# Side-chain replacements in a minibinder against a soybean KANL3/Tex30 domain

The target is a KANL3/Tex30 alpha/beta hydrolase-like domain-containing protein from Glycine subgen. Soja.

Target sequence: MVACMKDINVSAVVCLGYPLKGINGAVRDETLLQLTVPTKFVQGSKDALCPLEKLEATRKKMKVPNELHVIDGGDHSFKIGKKHLQANNSTQDEAEDVAVQAIAAFFFRSLEG

Starting binder sequence: MEEPKYLEIKIEAYEGEDEEEFAKRLPFAMRIIRRIWRESGLRRILVNFDGDSEEIREYAKEFKEEIEEEQRR

Folding the sequences together gives this model.
Amino acid sequence: MVACMKDINVSAVVCLGYPLKGINGAVRDETLLQLTVPTKFVQGSKDALCPLEKLEATRKKMKVPNELHVIDGGDHSFKIGKKHLQANNSTQDEAEDVAVQAIAAFFFRSLEG
Amino acid sequence: MEEPKYLEIKIEAYEGEDEEEFAKRLPFAMRIIRRIWRESGLRRILVNFDGDSEEIREYAKEFKEEIEEEQRR
């Protein structure tokens, strides 16, 4: 869905686990560069489909305000390994709650103007 | 005053992703949506799925219908 539909007015976008890498490792950022509203990315730090350094390069090219929340240790499904959770005295639910809070705050800021 | 404004959650399948892997991200999206409903009463959330597979698109329709029904409660 590339263009804003005339009957739907989107004020902000959150991308969950964006698959930035294509099959041959090429960057798939064309749709992102055409976004016209504030955008937030939520990515696992171990998501092989979206290396964070490549996402940073895309974010610098985007013409809209954008921000990133990283789920430390999270894969493409945002699952964090058991050893990683134990090492950080954390749980999957706690990591997800932090991300959810960050997304909610982003949406509310976007509605405030 | 214009039409109501929506907040969009975008979930895109990578090329060749099967629906089981894709579906693992959907519970997280629902947790986000329910939190916004609970804390603010905002109901206008659009979930946008993108994928080449008919199977992914059909699965996404079911999830979208769940969201739309819950938005009306």

All structures and outcomes here are computed predictions, and none has been checked by experiment.

## P4→N + I32→Y + N48→Q

Binder I32, in the first helix, rests against target L16, V100 and I103; binder P4 grazes target N9, and binder N48 makes no lasting contact. Per the model, binding falls sharply, so the starting design remains the running best. The tyrosine leaves target L16 and reaches F78, E96 and A99. It may be too bulky here, although its effect is not isolated.

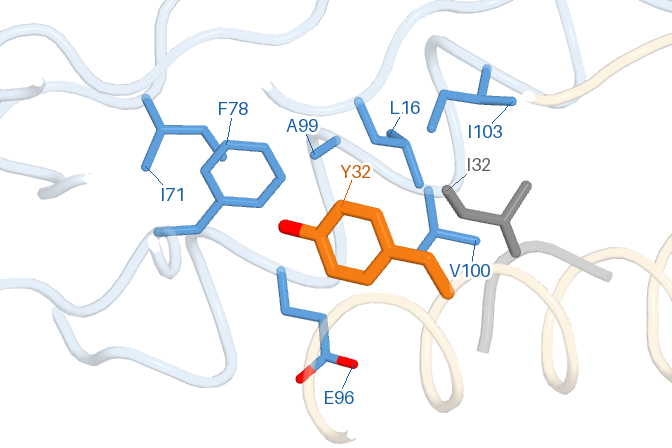
I32→Y among target L16, F78, V100 and I103, with the old side chain gray, the new one orange and target residues blue. Only one of the repeated predictions is pictured each time, with dashes for its possible hydrogen bonds; the discussion ignores those that don't recur across predictions.

## I11→V + E21→S + K24→R

Binder I11, on the first strand, meets target L16, while helical E21 and K24 lie by target S77. Predicted affinity improves, and this mutant becomes the running best. Valine keeps the hydrophobic contact, serine is clear of the target, and arginine only brushes S77. These contacts do not explain the gain.

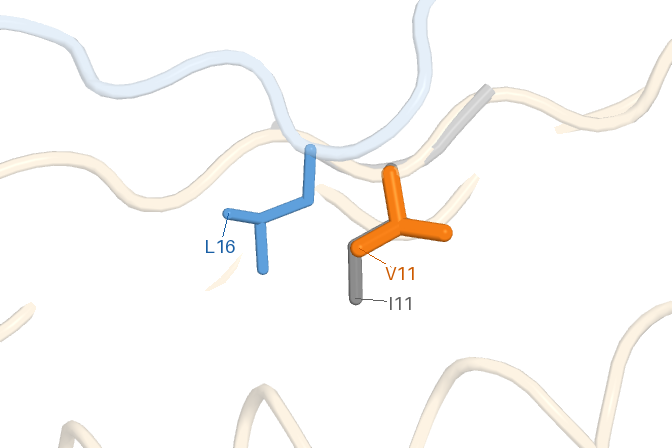
I11→V beside target L16.

## Y6→L + V11→D

Binder Y6 touches target I8 and pairs its backbone with target N9 and S11; binder V11 contacts target L16. The mutant is predicted to bind far worse than the running best and is dropped. Leucine loses the pairing with N9, and aspartate puts a charge against the target's leucine, which is probably costly.

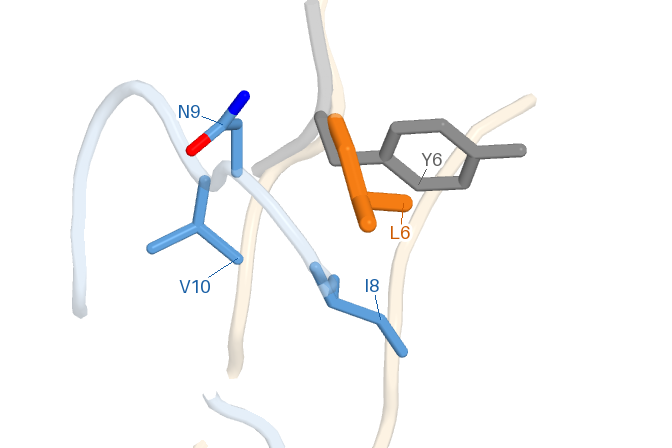
Y6→L near target I8, N9 and V10.

## I9→E + R35→Y + E68→R

Binder I9 lies against target L16 and F107, binder R35 forms a salt bridge with target D97, and binder E68 is away from the interface. Modelled binding drops steeply, and the running best stands. The binder shifts, moving the glutamate to target A3 and undoing the strand pairing with N9 and S11. A charge on a hydrophobic face is a plausible cause, though tyrosine also forfeits the salt bridge.

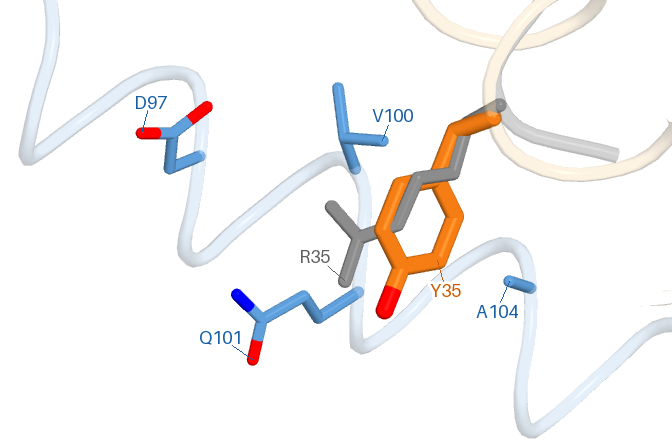
R35→Y near target D97, V100, Q101 and A104.

## L7→V + L42→F

Binder L7 contacts target F107 and L111, and binder loop residue L42 scarcely reaches that same L111. Expected affinity rises, and both replacements are carried forward. Valine retains its partners, while phenylalanine settles against target F108 and L111. The ring probably covers this hydrophobic helix surface more fully, and valine suits a strand.

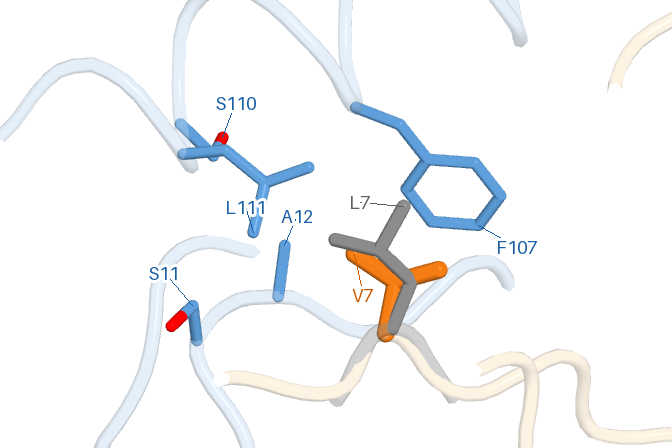
L7→V beside target F107 and L111.

## P4→N + G16→L

Binder P4 is at the fringe of target N9, and binder G16, in the loop after the first strand, has no stable partner. The mutant is predicted to bind better and becomes the running best. Asparagine forms backbone hydrogen bonding with N9, and leucine contacts target K21, G22 and L49. Longer strand pairing and added hydrophobic burial may both contribute.

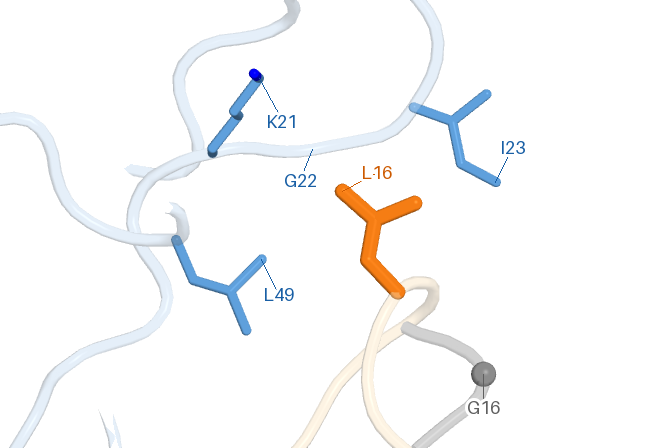
G16→L near target K21, G22, I23 and L49, with the old binder laid onto the new pose.

## A13→G + R44→N + D50→K

None of these binder residues, located in the first strand, a loop and the second strand respectively, touches the target consistently. Per the model, binding weakens greatly, and the mutant is discarded. The new residues make no contact either, but binder E15 loses its bonds to target I23 and R28. An indirect effect, perhaps glycine loosening the strand, seems likely.

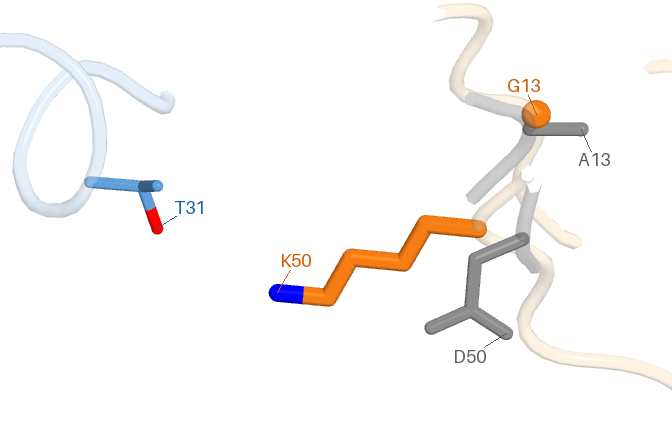
D50→K and A13→G, with target T31.

## D52→A + E58→R

Binder D52, in a loop, and E58, in the second helix, both lie outside the interface. Predicted affinity is much reduced, so neither replacement is kept. Both positions stay out of contact, yet binder L16 parts from target K21 and G22. Removing acidic residues may alter the binder's fold or charge balance, but the cause is unclear.

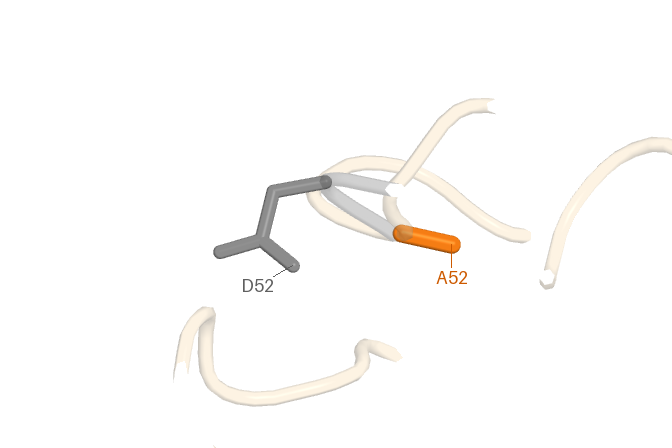
D52→A, with no target residue close enough to draw.

## Y14→S + E58→R + E69→R

Binder loop residue Y14 leans on target R28, whereas E58 and E69 in the binder's second helix have no target partners. The mutant is predicted to bind far worse and is set aside. Serine touches target P19 instead, and the arginines remain distant. Losing the ring may matter, but E58→R is shared with the preceding mutant and is also suspect.

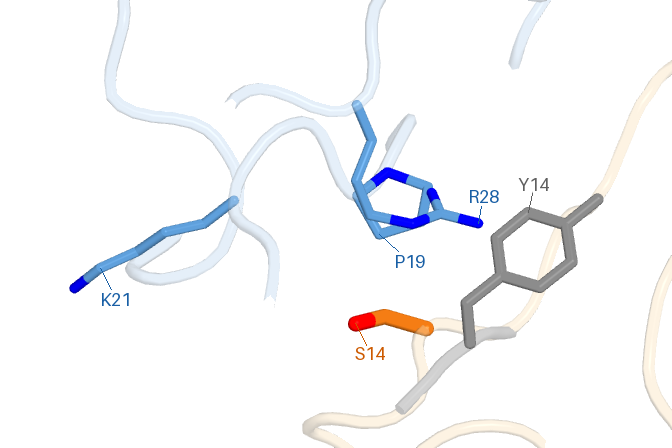
Y14→S near target P19, K21 and R28.

## Y14→S + E15→P + I32→T

Binder Y14 contacts target R28; binder E15 forms a salt bridge with that arginine and a hydrogen bond to the target I23 backbone. Binder I32 touches target L16 and I103. Modelled binding declines, leaving the running best in place. Serine again meets target P19, and threonine exchanges target L16 for V100. Proline stays against I23 and R28 without the polar bonds, which may account for part of the loss.

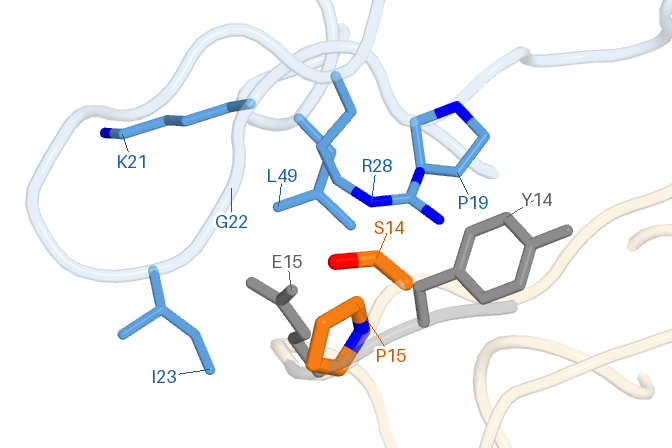
E15→P and Y14→S near target P19, I23 and R28.

## L16→T + R31→N

Binder L16 contacts target K21, G22 and L49, while binder R31, in the first helix, forms salt bridges with target D93, E96 and D97. Expected affinity falls heavily, and the mutant is not retained. Threonine reaches only target I23, and asparagine hardly meets E96. A short, neutral side chain presumably cannot serve this acidic patch, though the lost loop packing could matter as much.

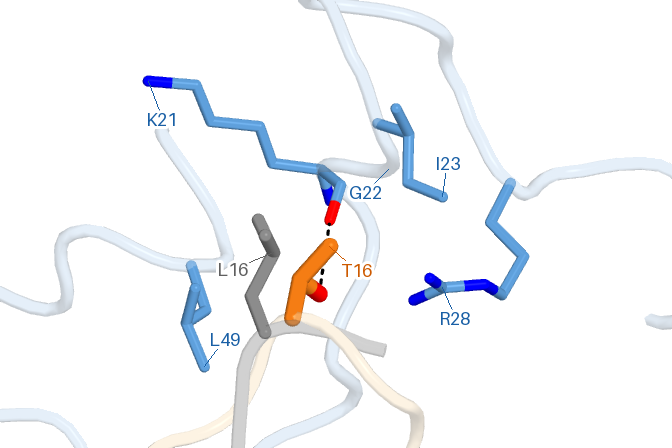
L16→T near target K21, G22, I23 and L49.

## K10→R + K61→R

Binder K10 lies against target V13 and C15 and pairs its backbone with target V14 and L16; binder K61 is off the interface. Predicted binding is about equivalent, and the running best is kept. Arginine reproduces the contacts at position 10, as might be expected of another long, basic residue, and adds none at 61.

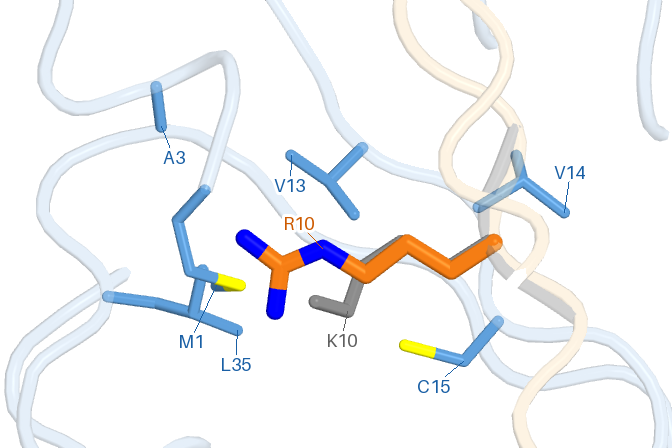
K10→R beside target V13, V14 and C15.

## R31→K + F42→L

Binder R31 engages target D93, E96, D97 and V100, and binder F42 covers target F108 and L111. Per the model, binding weakens, so neither replacement is adopted. Lysine keeps the salt bridges to D93 and E96 but loses D97 and V100, while leucine loses F108. The broader guanidinium group and aromatic ring probably span these surfaces better.

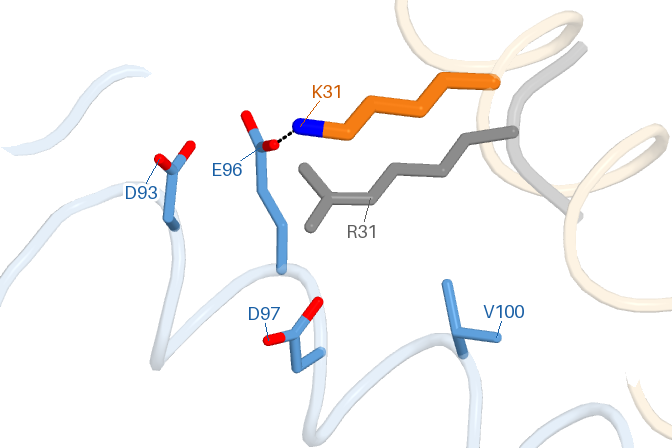
R31→K near target D93, E96, D97 and V100.

## E2→L + K10→R

Binder E2, near the N terminus, skims target N9, and binder K10 pairs with the target strand at V14 and L16. Predicted affinity is essentially unchanged, and the running best stays. Arginine again preserves the pairing. Leucine finds target L111, but this peripheral contact apparently adds little.

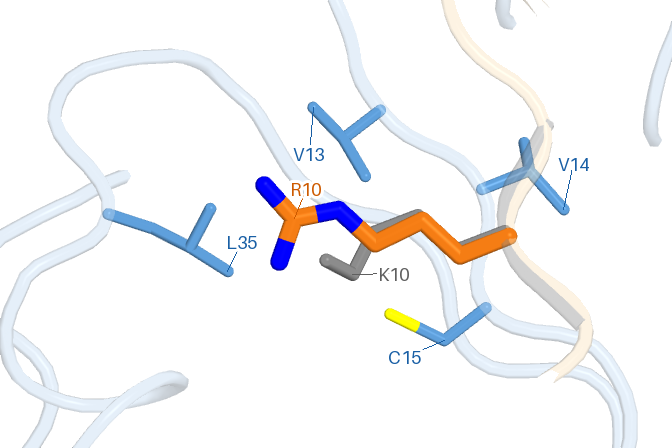
K10→R alongside target V13, V14 and C15.

## A23→K + I32→T

In the binder's first helix, A23 has no target partner and I32 touches target L16 and I103. The mutant is predicted to bind about as well as the running best, which it does not displace. Lysine makes no contact, and threonine rests on target V100 and I103. A small branched residue seems tolerable here, suggesting that the earlier loss with I32→T came from the accompanying loop replacements.

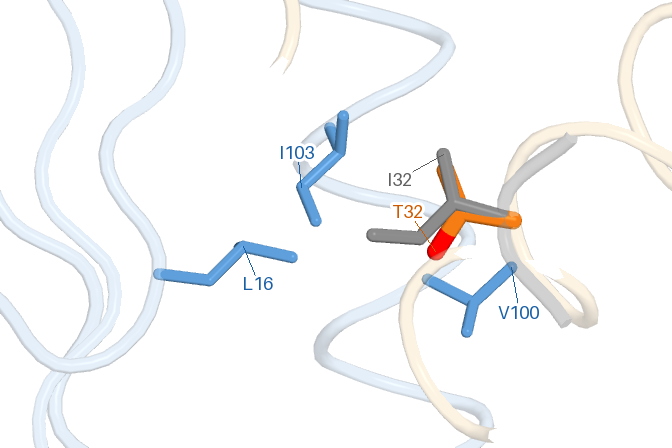
I32→T near target L16, V100 and I103.

## I9→V + E17→Q

Binder I9 sits against target L16 and F107; binder loop residue E17 touches target L49 and hydrogen-bonds to target H76. Modelled binding falls a long way, and the mutant is dropped. Valine keeps both partners, whereas glutamine loses H76 and nearly leaves L49. This points toward the carboxylate, although valine may also fill its site less well.

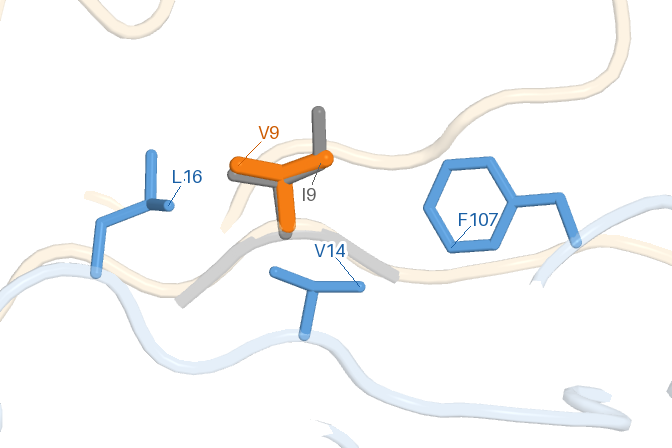
I9→V beside target V14, L16 and F107.

## E8→W + F28→M + R31→Y

Binder E8 pairs with target A12 and V14, and binder R31 faces the acidic patch. Binder F28, in the first helix, nestles among target L16, V42, F78, E96, A99, V100 and I103. Expected affinity is reduced, and the running best stands. Tryptophan keeps the pairing and adds target V10, but methionine and tyrosine each retain only E96. The vacated pocket and lost salt bridges probably outweigh the added contact.

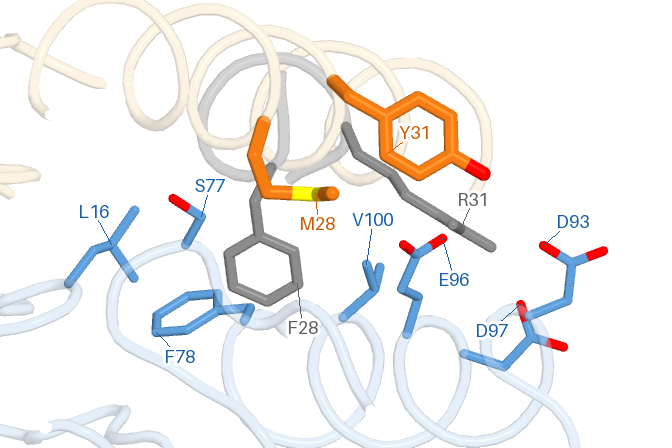
F28→M and R31→Y near target L16, F78, D93, E96, D97 and V100.

## R25→H + F42→M

Binder R25, in the first helix, hydrogen-bonds to target H76 and the backbone of target L16 and G17, and touches target F78. Binder F42 contacts target F108 and L111. The mutant is predicted to bind much worse and is discarded. Histidine loses F78 and the hydrogen bonds to G17 and H76, probably for lack of reach, while methionine trades target L111 for F107.

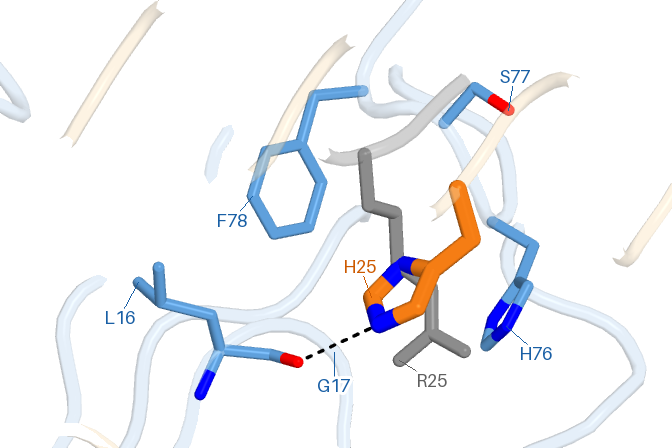
R25→H near target L16, G17, H76 and F78.

## E8→R + Y14→H + F42→L

Binder E8 pairs with the target strand and touches its V13, binder Y14 meets target R28, and binder F42 covers target F108 and L111. Per the model, binding drops markedly, and the running best is retained. Arginine keeps the pairing, histidine moves to target P19, K21 and L49, and leucine again gives up F108. Binder E15 also loses its polar bonds, so both the loop rearrangement and the missing phenylalanine may contribute.

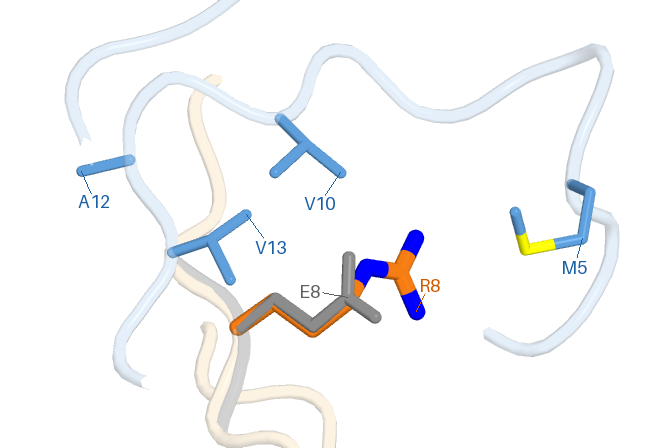
E8→R near target V10, A12 and V13.

## The final design and what the target favors

The best design overall carries P4→N + L7→V + I11→V + G16→L + E21→S + K24→R + L42→F. It is predicted to bind far better than the start, with a confidently modelled interface.

Final binder sequence: MEENKYVEIKVEAYELEDEESFARRLPFAMRIIRRIWRESGFRRILVNFDGDSEEIREYAKEFKEEIEEEQRR

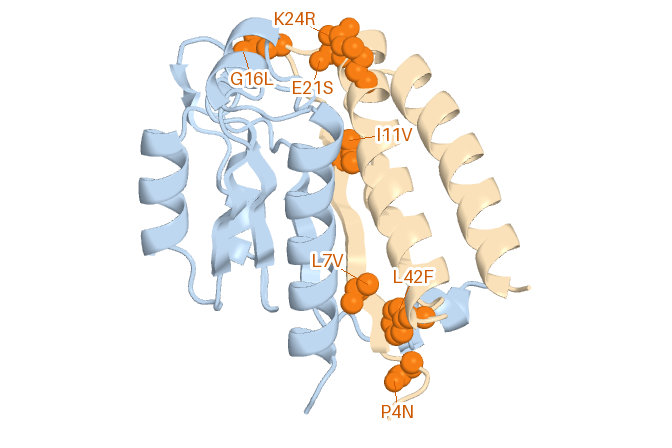
The final complex, with the target pale blue, the binder pale orange and side chains that differ from the start as orange spheres.

The predictions favor a binder strand whose backbone, at positions 4, 6, 8 and 10, pairs with the target between N9 and L16. The alternating binder positions 7, 9 and 11 suit branched hydrophobic residues facing target L16, F107 and L111. Position 10 accepts lysine or arginine.

In the following loop, the favored binder has Y14 and E15 at target R28, L16 against target K21, G22 and L49, and E17 at target H76. Its first helix places F28 in the hydrophobic pocket, with isoleucine or threonine at 32. Arginines provide polar anchors, R25 toward target G17 and H76, and R31 and R35 toward the target's acidic D93, E96 and D97. Binder F42 completes the interface on target F108 and L111.

The predictions discourage acidic residues at binder positions 9 and 11, tyrosine at 32, shortening arginines 25 and 31, and removing the rings at 14, 28 or 42. Even replacements outside the interface can carry a large predicted cost. Because every mutant combines replacements, these preferences for individual positions remain inferences.